Biochemist: The target is methenyltetrahydrofolate cyclohydrolase from Alistipes sp., possibly just one domain: MPKSTDAEKVLRTEAIQAATQYATEVPLRTMRVAYSAFDLLEAMAKDGNPNSLSDAGVGALAIRSAVYGAYMNVLINSADLKDLILAGNLTAEAQAIFEKTKEREISITDSIFKILKSRR

The starting nanobody, numbered sequentially along its chain, is: QVQLQESGGGLVQPGGSLRLSCAASGRTISDPNMSWFRQAPGKEREFVAVAIWIVDITFYADSVQGRFTVSRDDAKNTVYLQMNSLKPEDTAVYYCAIFDGGPYGPSVWYWGQGTQVTVSS

The two are predicted to dock like this:
Amino acid sequence: MPKSTDAEKVLRTEAIQAATQYATEVPLRTMRVAYSAFDLLEAMAKDGNPNSLSDAGVGALAIRSAVYGAYMNVLINSADLKDLILAGNLTAEAQAIFEKTKEREISITDSIFKILKSRR
Amino acid sequence: QVQLQESGGGLVQPGGSLRLSCAASGRTISDPNMSWFRQAPGKEREFVAVAIWIVDITFYADSVQGRFTVSRDDAKNTVYLQMNSLKPEDTAVYYCAIFDGGPYGPSVWYWGQGTQVTVSS
Repeated sequence: MPKSTDAEKVLRTEAIQAATQYATEVPLRTMRVAYSAFDLLEAMAKDGNPNSLSDAGVGALAIRSAVYGAYMNVLINSADLKDLILAGNLTAEAQAIFEKTKEREISITDSIFKILKSRR
Repeated sequence: QVQLQESGGGLVQPGGSLRLSCAASGRTISDPNMSWFRQAPGKEREFVAVAIWIVDITFYADSVQGRFTVSRDDAKNTVYLQMNSLKPEDTAVYYCAIFDGGPYGPSVWYWGQGTQVTVSS
């Protein structure tokens, strides 16, 4: 790897930036994949069985935890990107998933509690 | 474009075992949001199992809990449903399904063609 010319410094910087982009995109993919599982949990909860309802609630909380951890990693890694448009696009998607995850987890667990409390 | 193919169904005696396979093309099956469903004659389709690999959680319908196990083989891009202690009420067509959706994208279920499981003496 070149070490001492302007072209060598450019190549080294580009390699670091590509690695930083990859390191940002990995946790972003984690967020996408975890978010998609909400619909599976909702389908499971529709059978109305109390055990399935509590399992759906546990699953929703676990998805929220995974998304939050991955979002922090997106923010950490994207801060080192020199391409501000790329960084902005990656963080905007991550933020949208983060906010929607919060909404869906609360909606699912609130709905489950309403059902479970009404069984008296 | 995702396509799912189940295999491993068949005729088995009560108390027997079968292992169903679900192979995917166009997508890594080891991703989360995978489930197994079944549909018995004259009945609505019902959940059998949900596997959410990214958080290492698997849920089972009460009727199969303790008898069925979901697993995967990443090298073969295949997910399995191990069915033990089979009962006549387990007779159904078994489907694997993947849900693909995001907060702002289209929500799509991908279904396999199904594999028949018949439990009978």

How does it sit?

Structural biologist: It lies across the target's helices. The binder's F47 and CDR2 residues V50, I52, I54 and F59 cover a largely hydrophobic patch including the target's A34, A37, L40, L41 and M44. CDR3 reaches the target's Y35, D39 and A96, while the binder's D62 hydrogen-bonds to the target's N49 and N51. All structures and binding changes here are computed, not measured.

Biochemist: The first trial is P103Y in CDR3, where the proline rests against the target's Y35, I97 and K100. Gain, loss or no change?

Structural biologist: A predicted loss. Tyrosine keeps those neighbours and adds the target's A96, so the contacts don't explain it. The starting design remains the baseline, our best so far.

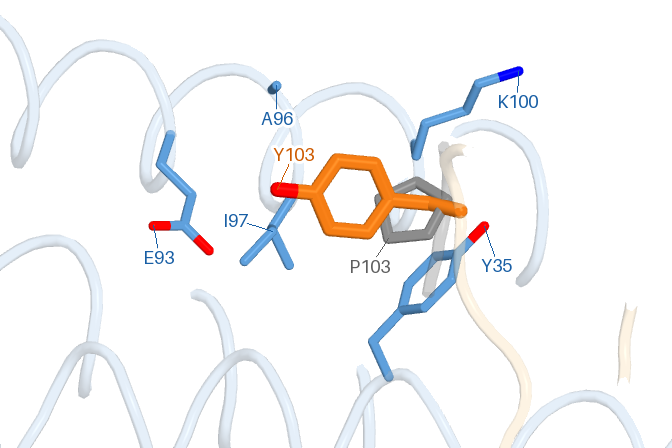
P103Y near the target's Y35, E93, A96, I97 and K100, with the old side chain gray, the new one orange and target residues blue. Here and below, any dashes link polar atoms that lie close in one sampled model; only those that persist from model to model count as bonds in the text.

Biochemist: CDR2's V50 contacts the target's L40. Is V50T affinity-enhancing, affinity-reducing or neutral?

Structural biologist: Strongly affinity-reducing in the prediction, with no reliable placement of the binder. Threonine is about valine's size, so its hydroxyl probably suits this greasy spot poorly.

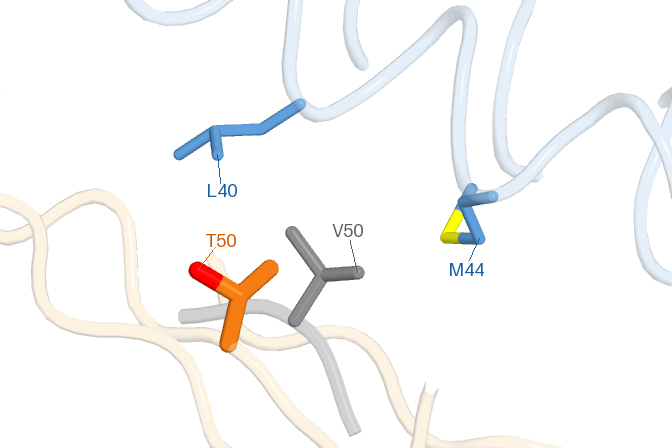
V50T with the target's L40 and M44.

Biochemist: G102 in CDR3 only grazes the target's Y35. Does G102I outperform the baseline?

Structural biologist: No, it is predicted to underperform. Isoleucine reaches the target's R32, but the loop may need glycine's flexibility.

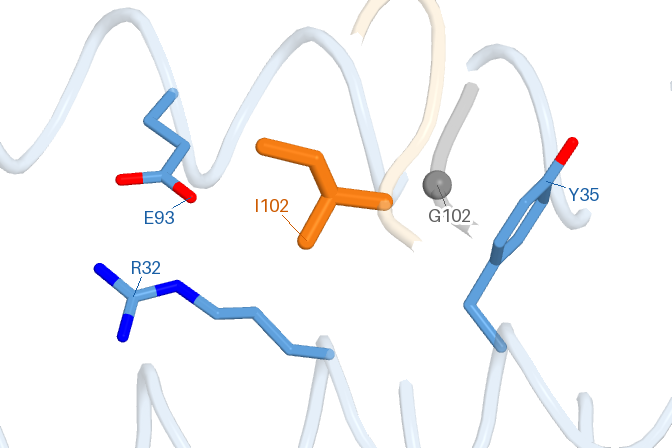
G102I with the target's R32, Y35 and E93.

Biochemist: The binder's F59, in CDR2, nestles against the target's L41, M44, D55 and G59. Does F59W cost us anything?

Structural biologist: Yes, a great deal of predicted binding, and the pose becomes uncertain. The larger indole may not fit where the phenyl ring does.

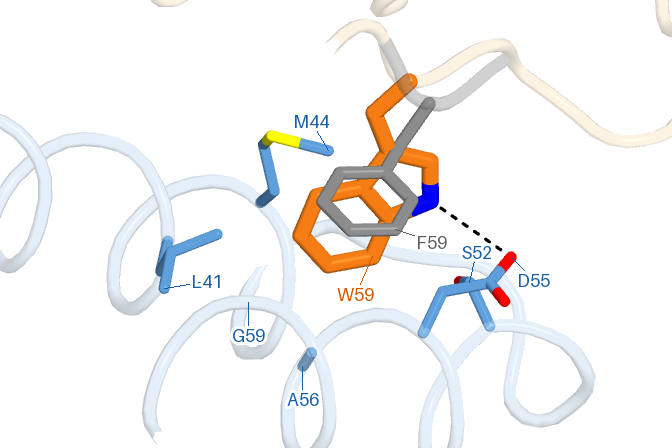
F59W with the target's L41, M44, S52, D55, A56 and G59.

Biochemist: CDR3's F99 lies against the target's S36 and D39. Would F99E make the binder better?

Structural biologist: Probably, yes: predicted binding improves, and this becomes the baseline. Glutamate keeps both contacts. A polar side chain may suit these polar neighbours, but it puts a negative charge beside the target's acidic D39, so the gain is hard to explain.

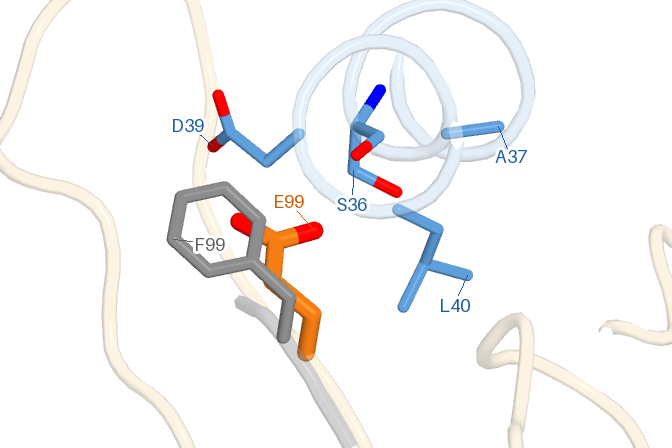
F99E with the target's S36, A37, D39 and L40.

Biochemist: W109 in CDR3 now touches the target's D39 and L40. Is W109F a stronger or weaker candidate?

Structural biologist: Weaker, by the prediction. Phenylalanine makes no lasting contact with the target, suggesting that it lacks tryptophan's reach.

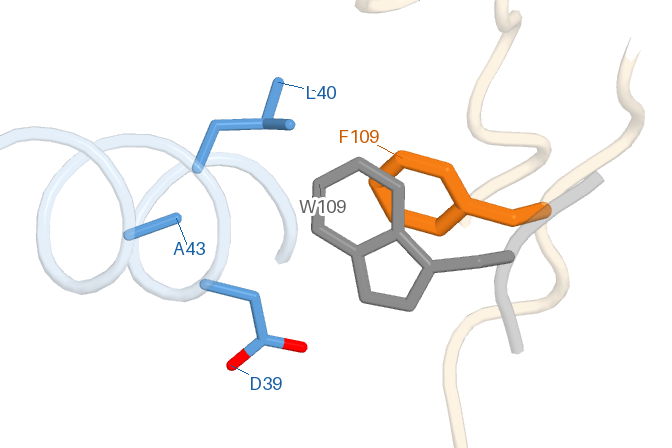
W109F with the target's D39, L40 and A43.

Biochemist: CDR2's I54 sits against the target's T30 and A34. Gain or loss from I54L?

Structural biologist: A large predicted loss. Leucine keeps the target's T30 but loses A34, and the binder's V50 and P103 also shed contacts. The two side chains are isomers, so the position of the branch probably matters.

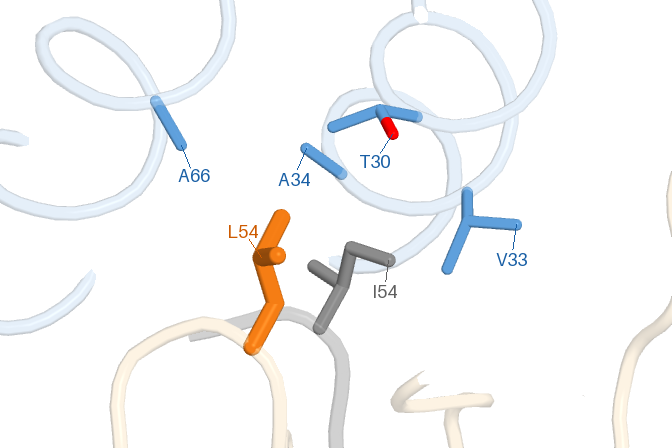
I54L with the target's T30, V33, A34 and A66.

Biochemist: I57, also in CDR2, just brushes the target's A62. How would you classify I57T?

Structural biologist: As affinity-reducing, computationally. Threonine loses that touch, the binder shifts, and its N33 no longer hydrogen-bonds to the target's S36. Isoleucine may help hold CDR2 in position.

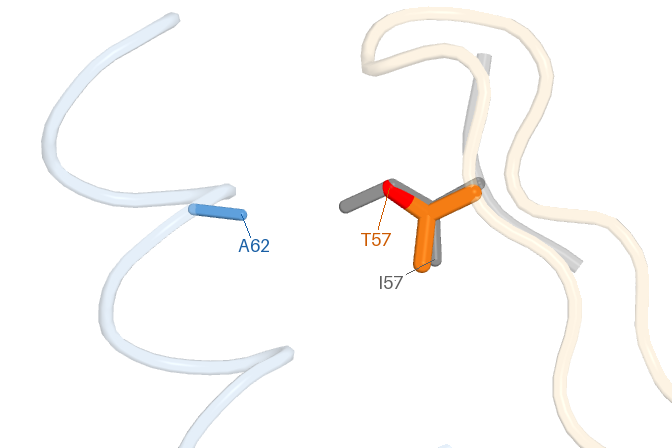
I57T with the target's A62.

Biochemist: Back to the binder's F59, against the target's L41, M44, D55 and G59. Does F59G beat the baseline?

Structural biologist: No, it is predicted to fall far short. Glycine retains only a faint contact with the target's M44, and the binder's D62 loses its hydrogen bond to the target's N51. Removing the ring likely leaves a hollow that unsettles its surroundings.

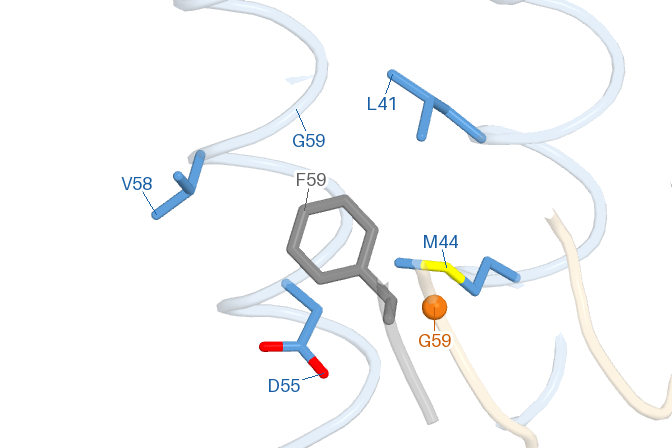
F59G with the target's L41, M44, D55, V58 and G59.

Biochemist: Does F59N, replacing that same ring, cost us binding?

Structural biologist: Yes, the predicted loss is large, and no dependable pose emerges. With larger, smaller and polar replacements all faring badly, the site seems to favor a hydrophobe of phenylalanine's dimensions.

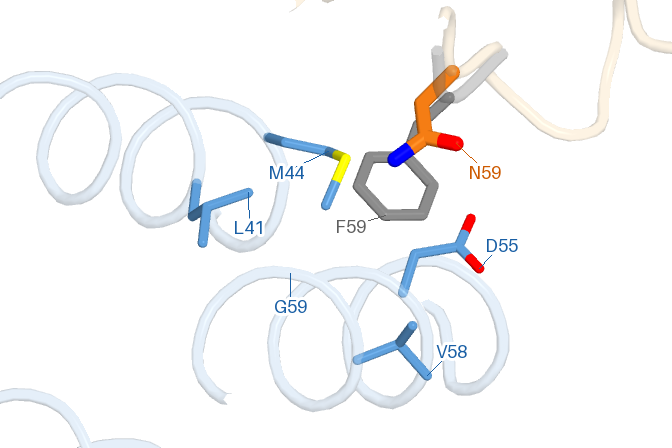
F59N, laid onto the earlier design's pose, with the target's L41, M44, D55, V58 and G59.

Biochemist: CDR3's S107 hydrogen-bonds to the target's D39. Would S107F improve the binder?

Structural biologist: Probably not; predicted binding looks unchanged. The ring trades that bond for packing against the target's R32, V33 and S36. The binder's D100 gains a salt bridge to the target's R29, while its P103 and Y104 lose contacts. These changes may cancel, and we keep serine.

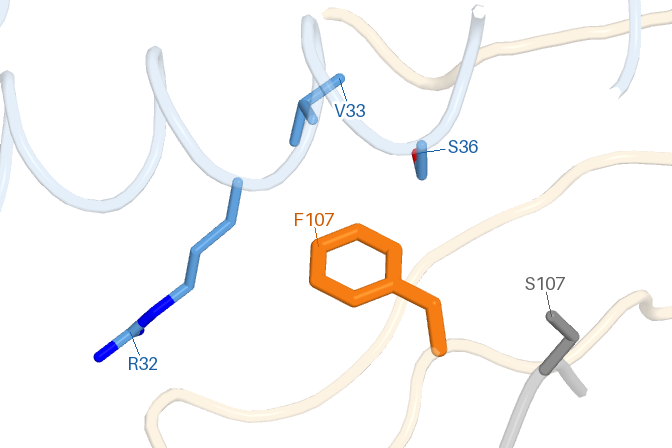
S107F with the target's R32, V33 and S36, the old binder laid onto the new pose.

Biochemist: The binder's M34, in CDR1, has only slight contact with the target's L40. Is M34A stronger or weaker?

Structural biologist: Weaker, the prediction suggests. Alanine keeps that slight contact, but the binder's P103 and W109 lose the target's K100 and D39, respectively. Methionine may support the loops from within the nanobody.

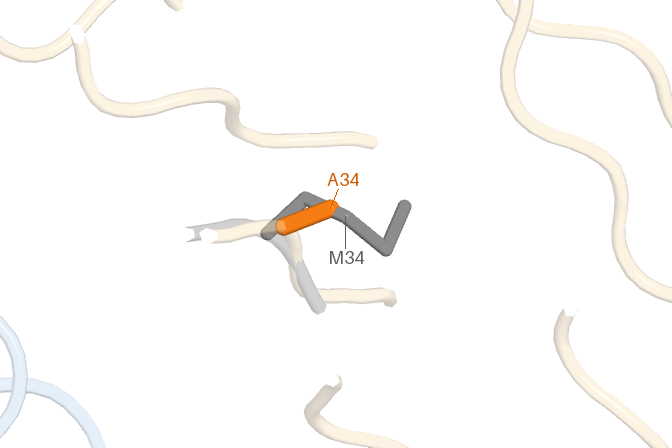
M34A, with no target residue close enough to be drawn.

Biochemist: P106 in CDR3 has no consistent contact with the target. Gain, loss or no change from P106R?

Structural biologist: A large predicted gain, so it joins F99E in the baseline. Arginine makes no stable contact either. However, the binder's D100 forms a salt bridge with the target's R29, and the backbone of its Y104 hydrogen-bonds to the target's E93 and K100, while its P103 and W109 give up some packing. Replacing the rigid proline probably lets CDR3 settle differently.

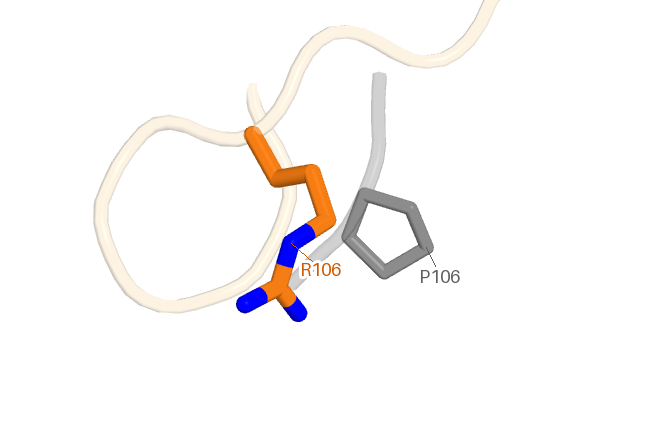
P106R, the old binder laid onto the new pose, with no target residue close enough to be drawn.

Biochemist: CDR3's G101 skims the target's R29, R32, V33 and S36. Does G101R enhance affinity, reduce it or leave it alone?

Structural biologist: It sharply reduces predicted affinity. Arginine presses against the target's R32 and S36, and the binder's D100 loses its salt bridge. Bulk and positive charge are probably both unwelcome so near the target's arginines.

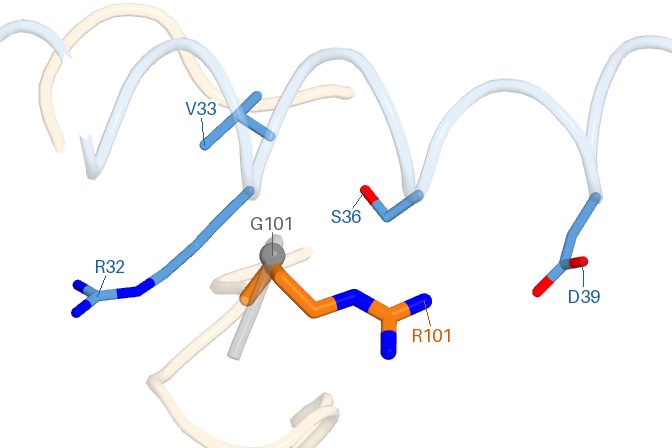
G101R with the target's R32, V33, S36 and D39.

Biochemist: The binder's Y104 contacts the target's E93 and A96, and its backbone bonds to the target's E93 and K100. Does Y104G outperform the baseline?

Structural biologist: No, they are predicted to perform alike. The packing disappears but both backbone hydrogen bonds survive, suggesting that the main chain does the work here. Tyrosine stays.

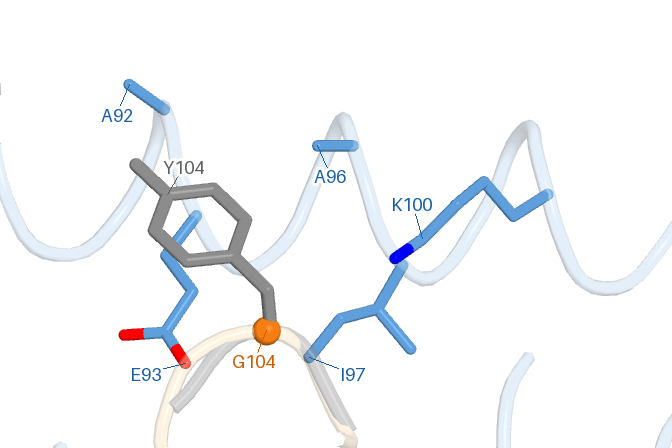
Y104G with the target's A92, E93, A96, I97 and K100.

Biochemist: The binder's P103 now lies only lightly against the target's R32 and E93. Does P103K cost anything?

Structural biologist: No cost; predicted binding holds, though without a gain we keep proline. Lysine touches the same residues just as lightly, so in this loop arrangement the side chain seems to contribute little.

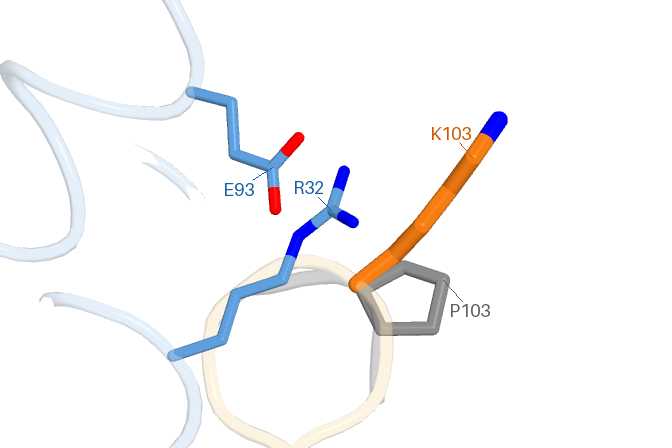
P103K with the target's R32 and E93.

Biochemist: Which design comes out best overall?

Structural biologist: F99E/P106R, predicted to bind far better than the start, with a confidently modelled interface: QVQLQESGGGLVQPGGSLRLSCAASGRTISDPNMSWFRQAPGKEREFVAVAIWIVDITFYADSVQGRFTVSRDDAKNTVYLQMNSLKPEDTAVYYCAIEDGGPYGRSVWYWGQGTQVTVSS

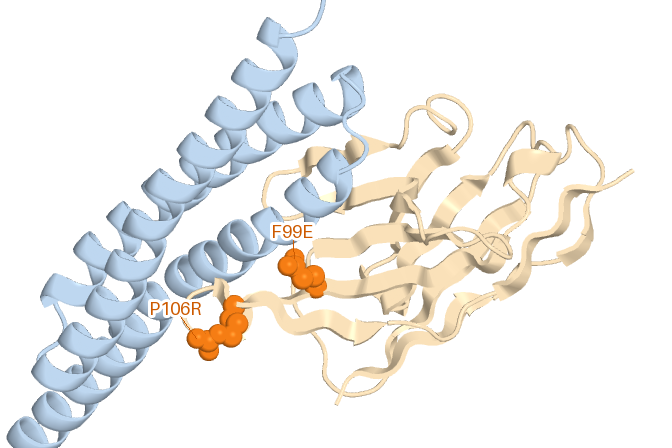
The whole final complex, target pale blue and binder pale orange, with side chains that differ from the start as orange spheres.

Biochemist: So what does this target want from a binder?

Structural biologist: The predictions favor closely fitted hydrophobes on its helices: the binder's V50 against the target's L40, I54 against the target's T30 and A34, F59 against the target's L41 and M44, and W109 against the target's L40. They also favor keeping the binder's M34 and I57, probably as supports.

In CDR3, they favor glutamate at 99 and arginine at 106, with the loop placed so that D100 pairs with the target's R29 and the backbone at 104 bonds to the target's E93 and K100. Some side-chain changes at binder positions 103, 104 and 107 are tolerated, though tyrosine at 103 sets the starting design back. The predictions argue against polar substitutions at 50, 57 and 59, reshaping the hydrophobes at 54, 59 and 109, and putting bulky residues in place of the glycines at 101 and 102.